The starting design is a 118-residue nanobody that sits with all three CDR loops against a bacterial helix-turn-helix transcriptional regulator.

The target sequence: MLFCVAMKPYSHPEPQDVTLPTVMQALSDPCRIEILRALMEEGELACGDIPLDISKATRSHHFAVLREAGLVLTRTEGTRCMTSVRTEEMEKRFPGLLDLVMREKAKKTGKKPAAKSL

The starting nanobody: QVQLQESGGGLVQPGGSLRLSCAASGFPFSKFAMSWVRQAPGEGREWVSSISAYKSRTYYADSVKGRFTIARDNVKNTLYLLMDSLKSDDTAVYYCARGTPRRELSSWGQGTQVTVSS

Numbering runs sequentially along each chain, not by an antibody scheme. All structures and outcomes here are computed predictions, unverified by experiment.

The binder's Ala33, Ala53 and Tyr54 make backbone-to-backbone hydrogen bonds with the target's Glu42, Glu41 and Met40, respectively. Tyr54, in CDR2, also lies against target Met40, Thr87, Leu98 and Met102 and hydrogen-bonds to Glu91 and the Asp99 backbone. Binder Tyr59 hydrogen-bonds to target Glu41, and binder Thr100 to target Glu42. This design is the first running best, and each variant is built on and compared with the running best of its moment.

Would you call the Phe32Tyr and Ala33Val variant a gain or a loss for predicted binding? Seemingly a large loss. Before these CDR1 edits, Phe32 rests on target Glu44 and Ala33 fits against target Glu42; afterward, the binder cannot be placed reliably. A branched valine may crowd the backbone pairing, but either edit could be responsible.

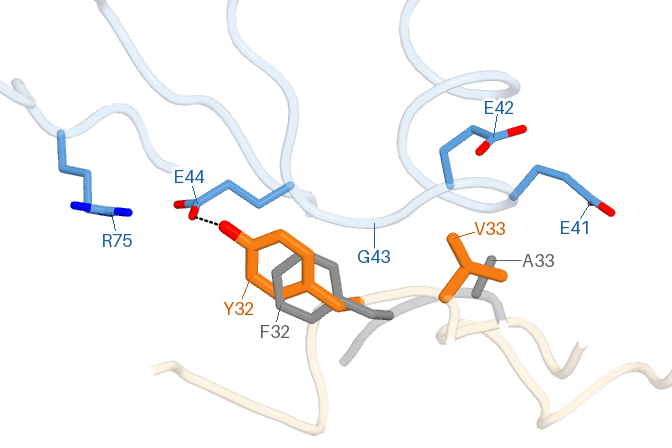
Phe32Tyr and Ala33Val near target Glu42 and Glu44, with old side chains gray, new ones orange and target residues blue. Here and below, any dashes link polar atoms that lie close in one sampled model; only those that persist from model to model count as bonds in the text.

True or false: Lys55Tyr strengthens predicted binding? False; it gets much weaker. Lys55, in CDR2, only grazes target Glu91 and Asp99, yet with tyrosine no dependable pose emerges. This acidic patch probably suits a flexible, positive side chain better than a bulky neutral ring.

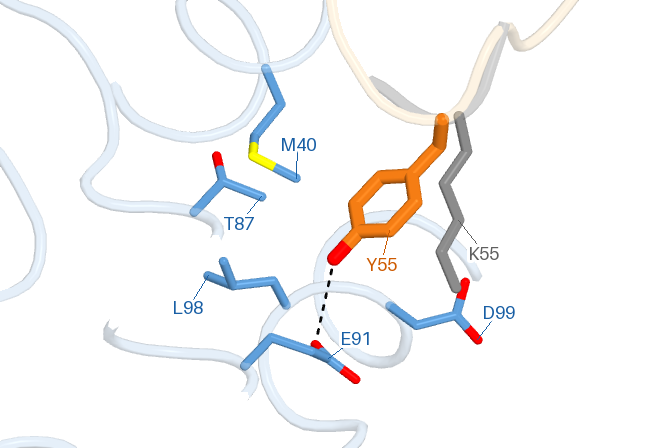
Lys55Tyr near target Glu91 and Asp99.

Should Lys55Tyr with Arg102Tyr be considered a gain-of-binding variant? No, it is predicted to lose heavily. Arg102, in CDR3, lies against target Pro113 beforehand, and the variant's placement is uncertain. Since Lys55Tyr alone causes a large loss, this says little about position 102.

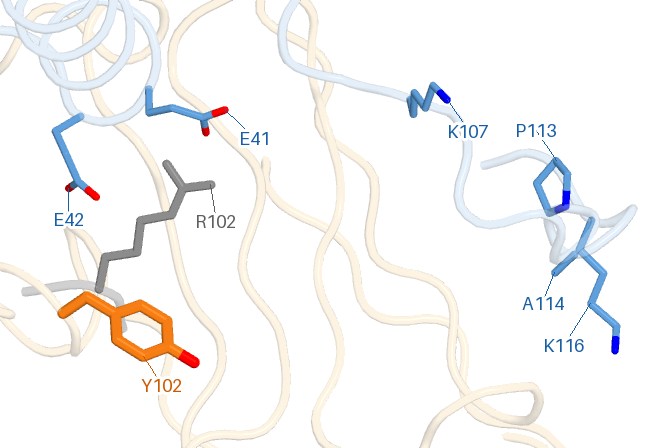
Arg102Tyr near target Pro113 and Ala114.

Is predicted binding gained or reduced with Ala53Ser and Thr100Ser? Sharply reduced. Ala53 pairs with the backbone of target Glu41, and Thr100 both touches and hydrogen-bonds to target Glu42; the serines leave no trustworthy pose. Added polarity at 53 or the missing methyl at 100 might upset this close fit.

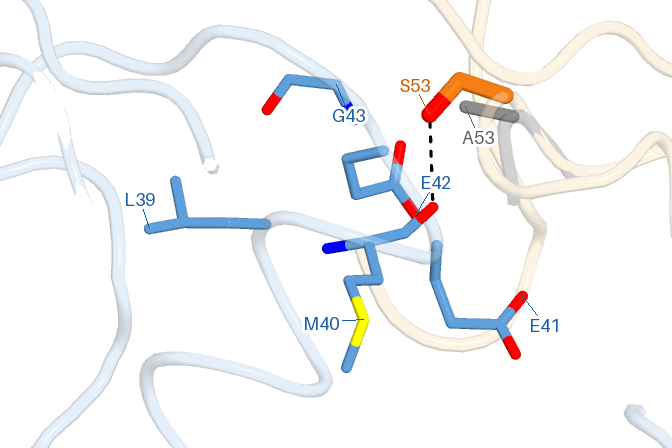
Ala53Ser beside target Met40, Glu41 and Glu42.

In your view, is Ala33His with Thr100Arg a gain or a loss? A large predicted loss. Both original residues sit against target Glu42, and the variant finds no convincing position. Arginine might seem a natural partner for glutamate, but there may be too little room for one or both larger side chains.

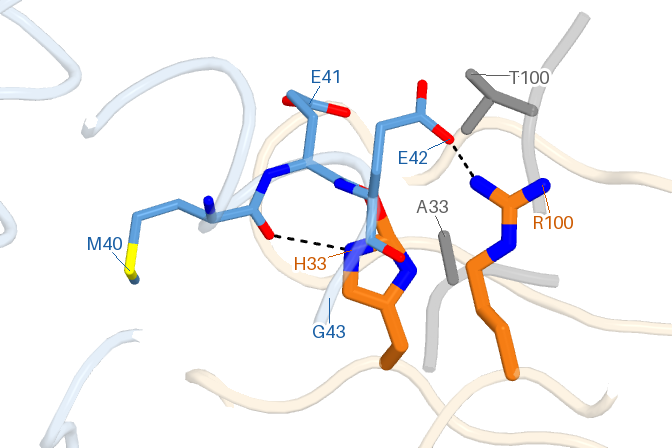
Ala33His and Thr100Arg around target Glu41 and Glu42.

True or false: Arg103His with Leu105Gln strengthens binding? True, predicted binding improves, and both CDR3 edits enter the running best. Arg103 only skims target Glu42, Asp49 and Pro51. In a shifted pose, His103 hydrogen-bonds to Glu42 and nestles against it and target Leu45, suggesting that a compact ring fits here. Neither residue at 105 keeps a target contact, though an indirect contribution is possible.

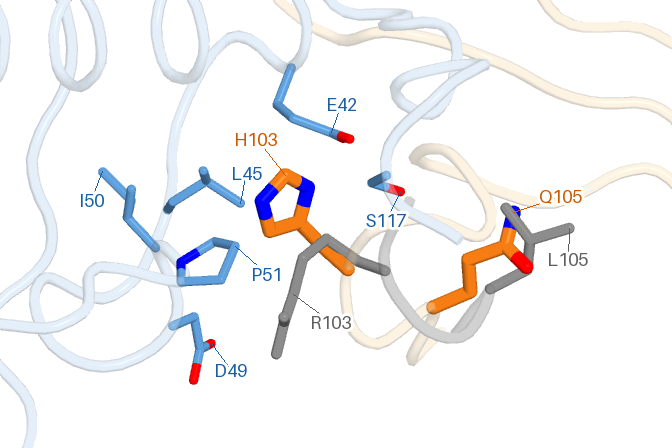
Arg103His and Leu105Gln with target Glu42, Leu45 and Asp49.

Should Lys31Asn with His103Arg count as a gain-of-binding variant? No, modelled binding falls steeply. Restoring arginine trades the histidine's hydrogen bond and packing for glancing contact with target Glu42, Leu45 and Asp49. In CDR1, Asn31 brushes target Glu42 to Glu44 as lysine did, but no longer reaches Glu88. The pose shifts, bringing binder Tyr59 against target Lys112. The lost ring is a plausible cause, although the edits are not separated.

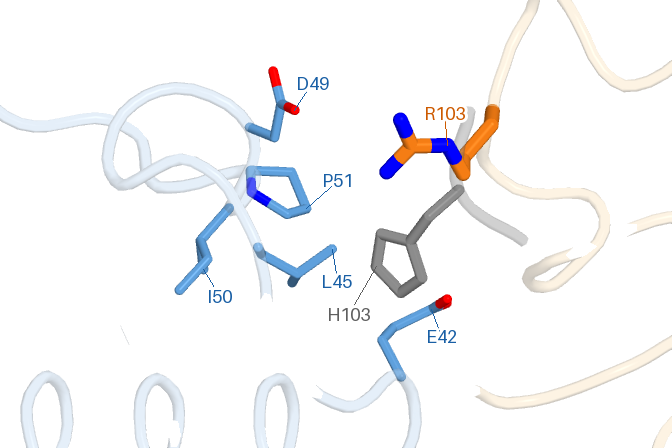
His103Arg near target Glu42, Leu45 and Asp49.

Is binding gained or reduced with Ala53Arg and Tyr54Ile? Greatly reduced, in the prediction. The original pair bonds to the backbone of target Glu41 and Met40, with the tyrosine ring against target Leu98 and Met102. No reliable pose remains. Crowding by arginine, loss of the ring, or both could explain it.

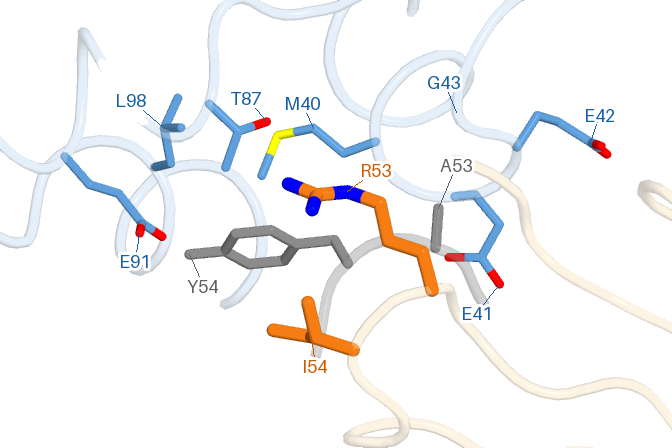
Ala53Arg and Tyr54Ile laid onto the earlier design's pose, near target Met40, Glu41 and Leu98.

Would you judge Ser52Arg a gain or a loss for predicted binding? Seemingly a large loss. Ser52, in CDR2, touches target Glu41, and arginine keeps that contact and adds a salt bridge. However, binder Ala53 and Tyr54 lose their backbone bonds to target Glu41 and Met40, and binder Tyr59 stops packing against Glu41. The long side chain apparently wins its charge pair at the cost of the loop's fit.

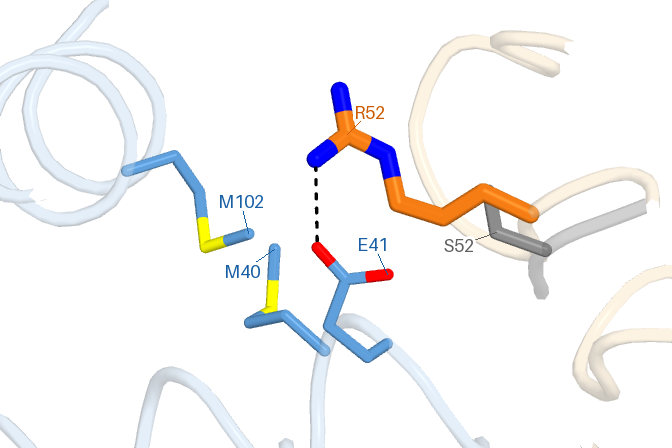
Ser52Arg with target Met40, Glu41 and Met102.

True or false: Phe29Val strengthens binding? True, computed binding improves, and the edit joins the running best. Neither side chain at this CDR1 position stays in touch with the target, and binder Tyr59 even loses its hydrogen bond and packing with target Glu41. The contacts do not explain the gain.

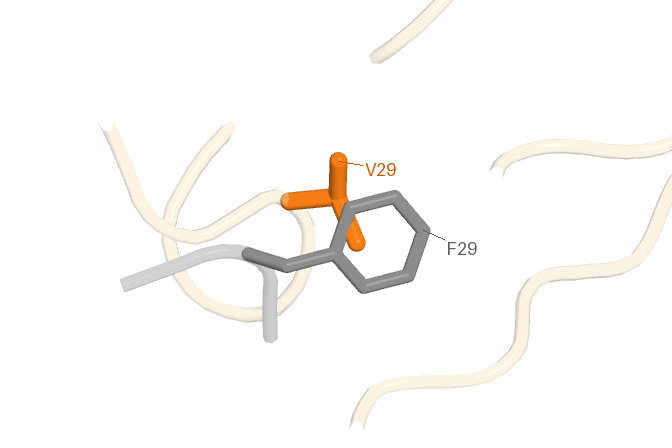
Phe29Val, with no target residue close enough to draw.

Should Tyr54Ser be considered a gain-of-binding variant? No, the predicted loss is large. Tyrosine lies among target Met40, Thr87, Leu98, Asp99 and Met102, whereas serine holds no lasting contact and the binder adopts a different pose. Serine is probably too small and polar for this largely hydrophobic patch.

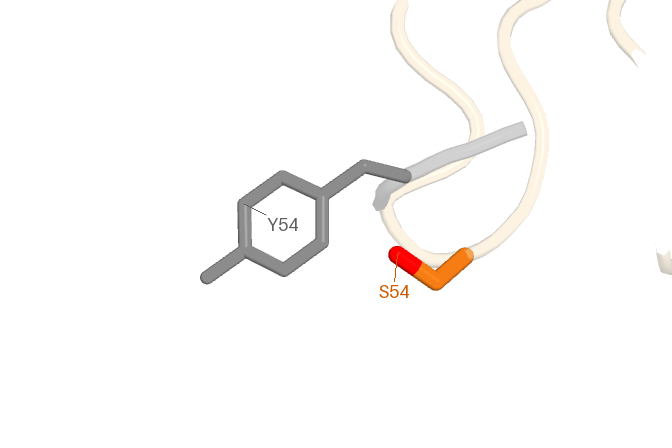
Tyr54Ser with the old binder laid onto the new pose and no target residue near enough to draw.

Is predicted binding gained or reduced with Ala53Asp and Tyr59Asp? Reduced. Asp53 keeps the backbone bond to target Glu41 and adds contact with Gly43, while Asp59 gives up the tyrosine's contact with target Pro113. As the pose shifts, binder Thr100 meets target Glu41, and binder Arg102 leaves target Leu118 and forms a salt bridge with Glu41. Extra negative charge may be unwelcome on so acidic a surface.

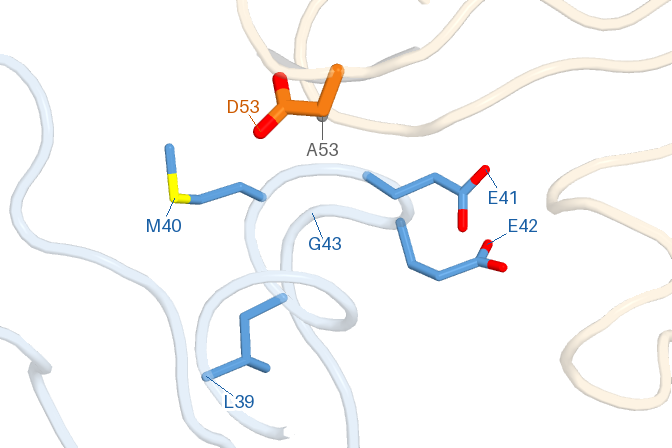
Ala53Asp beside target Glu41, Glu42 and Gly43.

Is Phe32Arg with Pro101Val a gain or a loss for predicted binding, in your view? Seemingly a wash, so the running best stands. Arg32 rests on target Glu44 as phenylalanine did and adds a hydrogen bond to its backbone. Val101 grazes target Leu118, where proline had no lasting contact. Binder framework residues Val37, Arg45 and Trp108 also meet Leu118 as binder Arg102 lets go. The new contacts bring no evident net benefit.

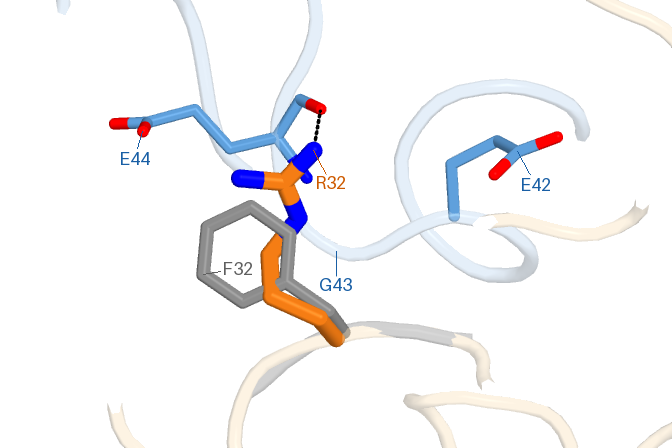
Phe32Arg beside target Glu42, Gly43 and Glu44.

True or false: Tyr54Phe strengthens binding? False; predicted binding is essentially unchanged, and the edit is not kept. Phenylalanine preserves the ring packing and the backbone bond to target Met40, but loses the hydroxyl's bonds to target Glu91 and Asp99. Binder Lys55 gains a salt bridge with Glu91. Set beside the serine result, this suggests that the ring matters more than the hydroxyl.

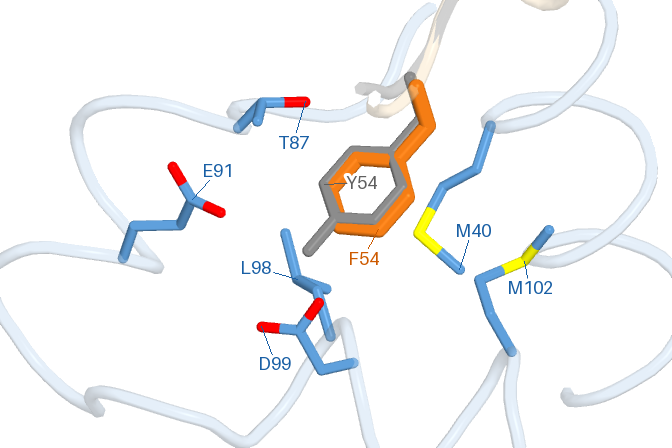
Tyr54Phe among target Met40, Glu91, Leu98, Asp99 and Met102.

Should Ser52Thr with Tyr54Phe count as a gain-of-binding variant? No, it is neutral in the model, and neither edit is carried forward. Thr52 presses against target Glu41, which serine only brushes in the running best, and binder Thr100 also reaches Glu41. Phe54 again keeps the packing without the hydroxyl's bonds. Position 52 seems to accept a small increase in size, though not arginine.

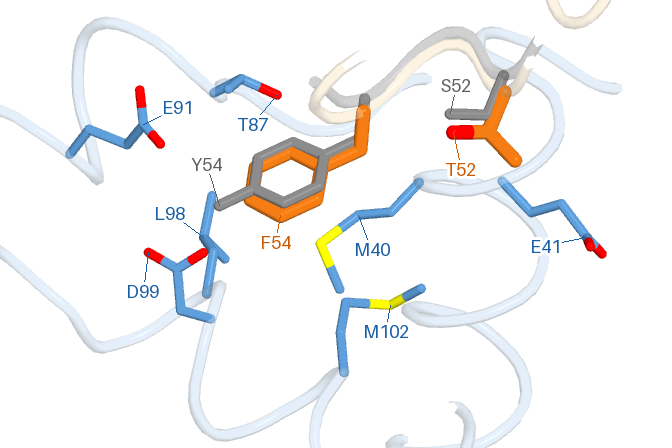
Ser52Thr and Tyr54Phe with target Met40, Glu41 and Leu98.

Is predicted binding gained or reduced with Lys55Arg and His103Tyr? Gained, and this variant becomes the running best. Arg55 forms salt bridges with target Glu91 and Asp99, which lysine scarcely reached. Tyr103 gives up the histidine's hydrogen bond to target Glu42 and its contact with Ala38, but spreads across Glu42, Leu45, Asp49 and Pro51. The pose shifts, binder Tyr59 regains its hydrogen bond to target Glu41, and binder Arg102 leaves target Leu118. Better charge pairing, the broader ring, or both may account for the gain.

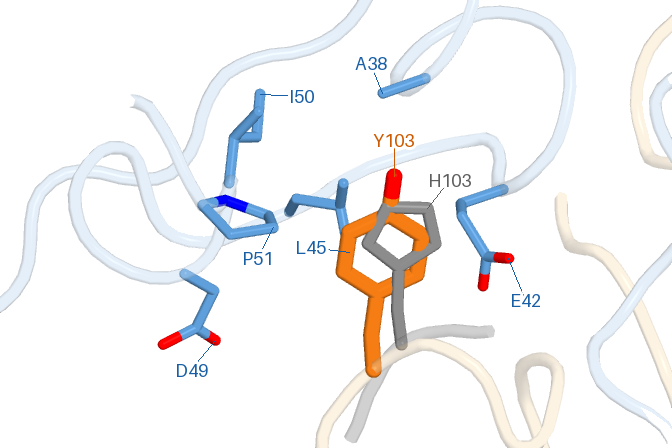
His103Tyr with target Glu42, Leu45, Asp49 and Pro51.

That variant is the best overall. It differs from the start by Phe29Val, Lys55Arg, Arg103Tyr and Leu105Gln, has a confidently modelled interface, and is predicted to bind far better.

Its sequence: QVQLQESGGGLVQPGGSLRLSCAASGFPVSKFAMSWVRQAPGEGREWVSSISAYRSRTYYADSVKGRFTIARDNVKNTLYLLMDSLKSDDTAVYYCARGTPRYEQSSWGQGTQVTVSS

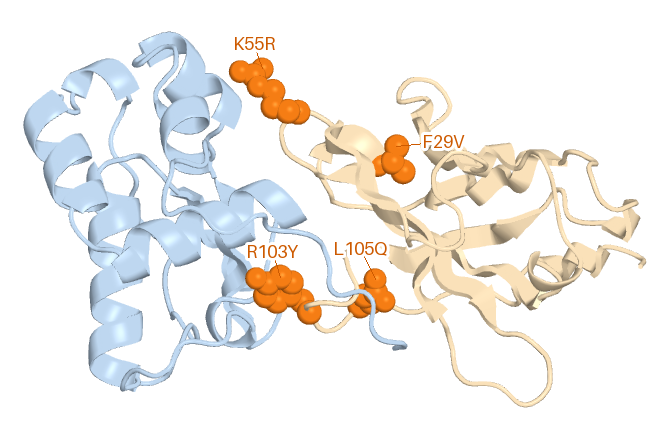
The whole final complex, with the target pale blue, the binder pale orange and side chains that differ from the start as orange spheres.

The predictions favor a binder whose positions 33, 53 and 54 pair with the backbone of target Met40 to Glu42. Small side chains appear to suit that fit: alanine at 33 and 53, serine or threonine at 52, and threonine at 100. Binder position 54 wants an aromatic ring, tyrosine or phenylalanine, against target Met40, Leu98 and Met102.

They also favor a positive residue at binder position 55, facing target Glu91 and Asp99, and a ring at 103 over target Glu42 and Leu45. Arginine and tyrosine do best there, though they are tested only together. In the final model, binder framework residues Val37, Trp47 and Trp108 also cradle the target's C-terminal tail. Binder Val29 helps for reasons the contacts do not reveal, and the role of Gln105 is unresolved.

The predictions argue against arginine at 52, serine at 54 and tyrosine at 55. Less directly, through paired edits, they also discourage bulk at 33, 53 and 100 and added acidic residues in CDR2. A new salt bridge is unlikely to pay if it costs the backbone pairing.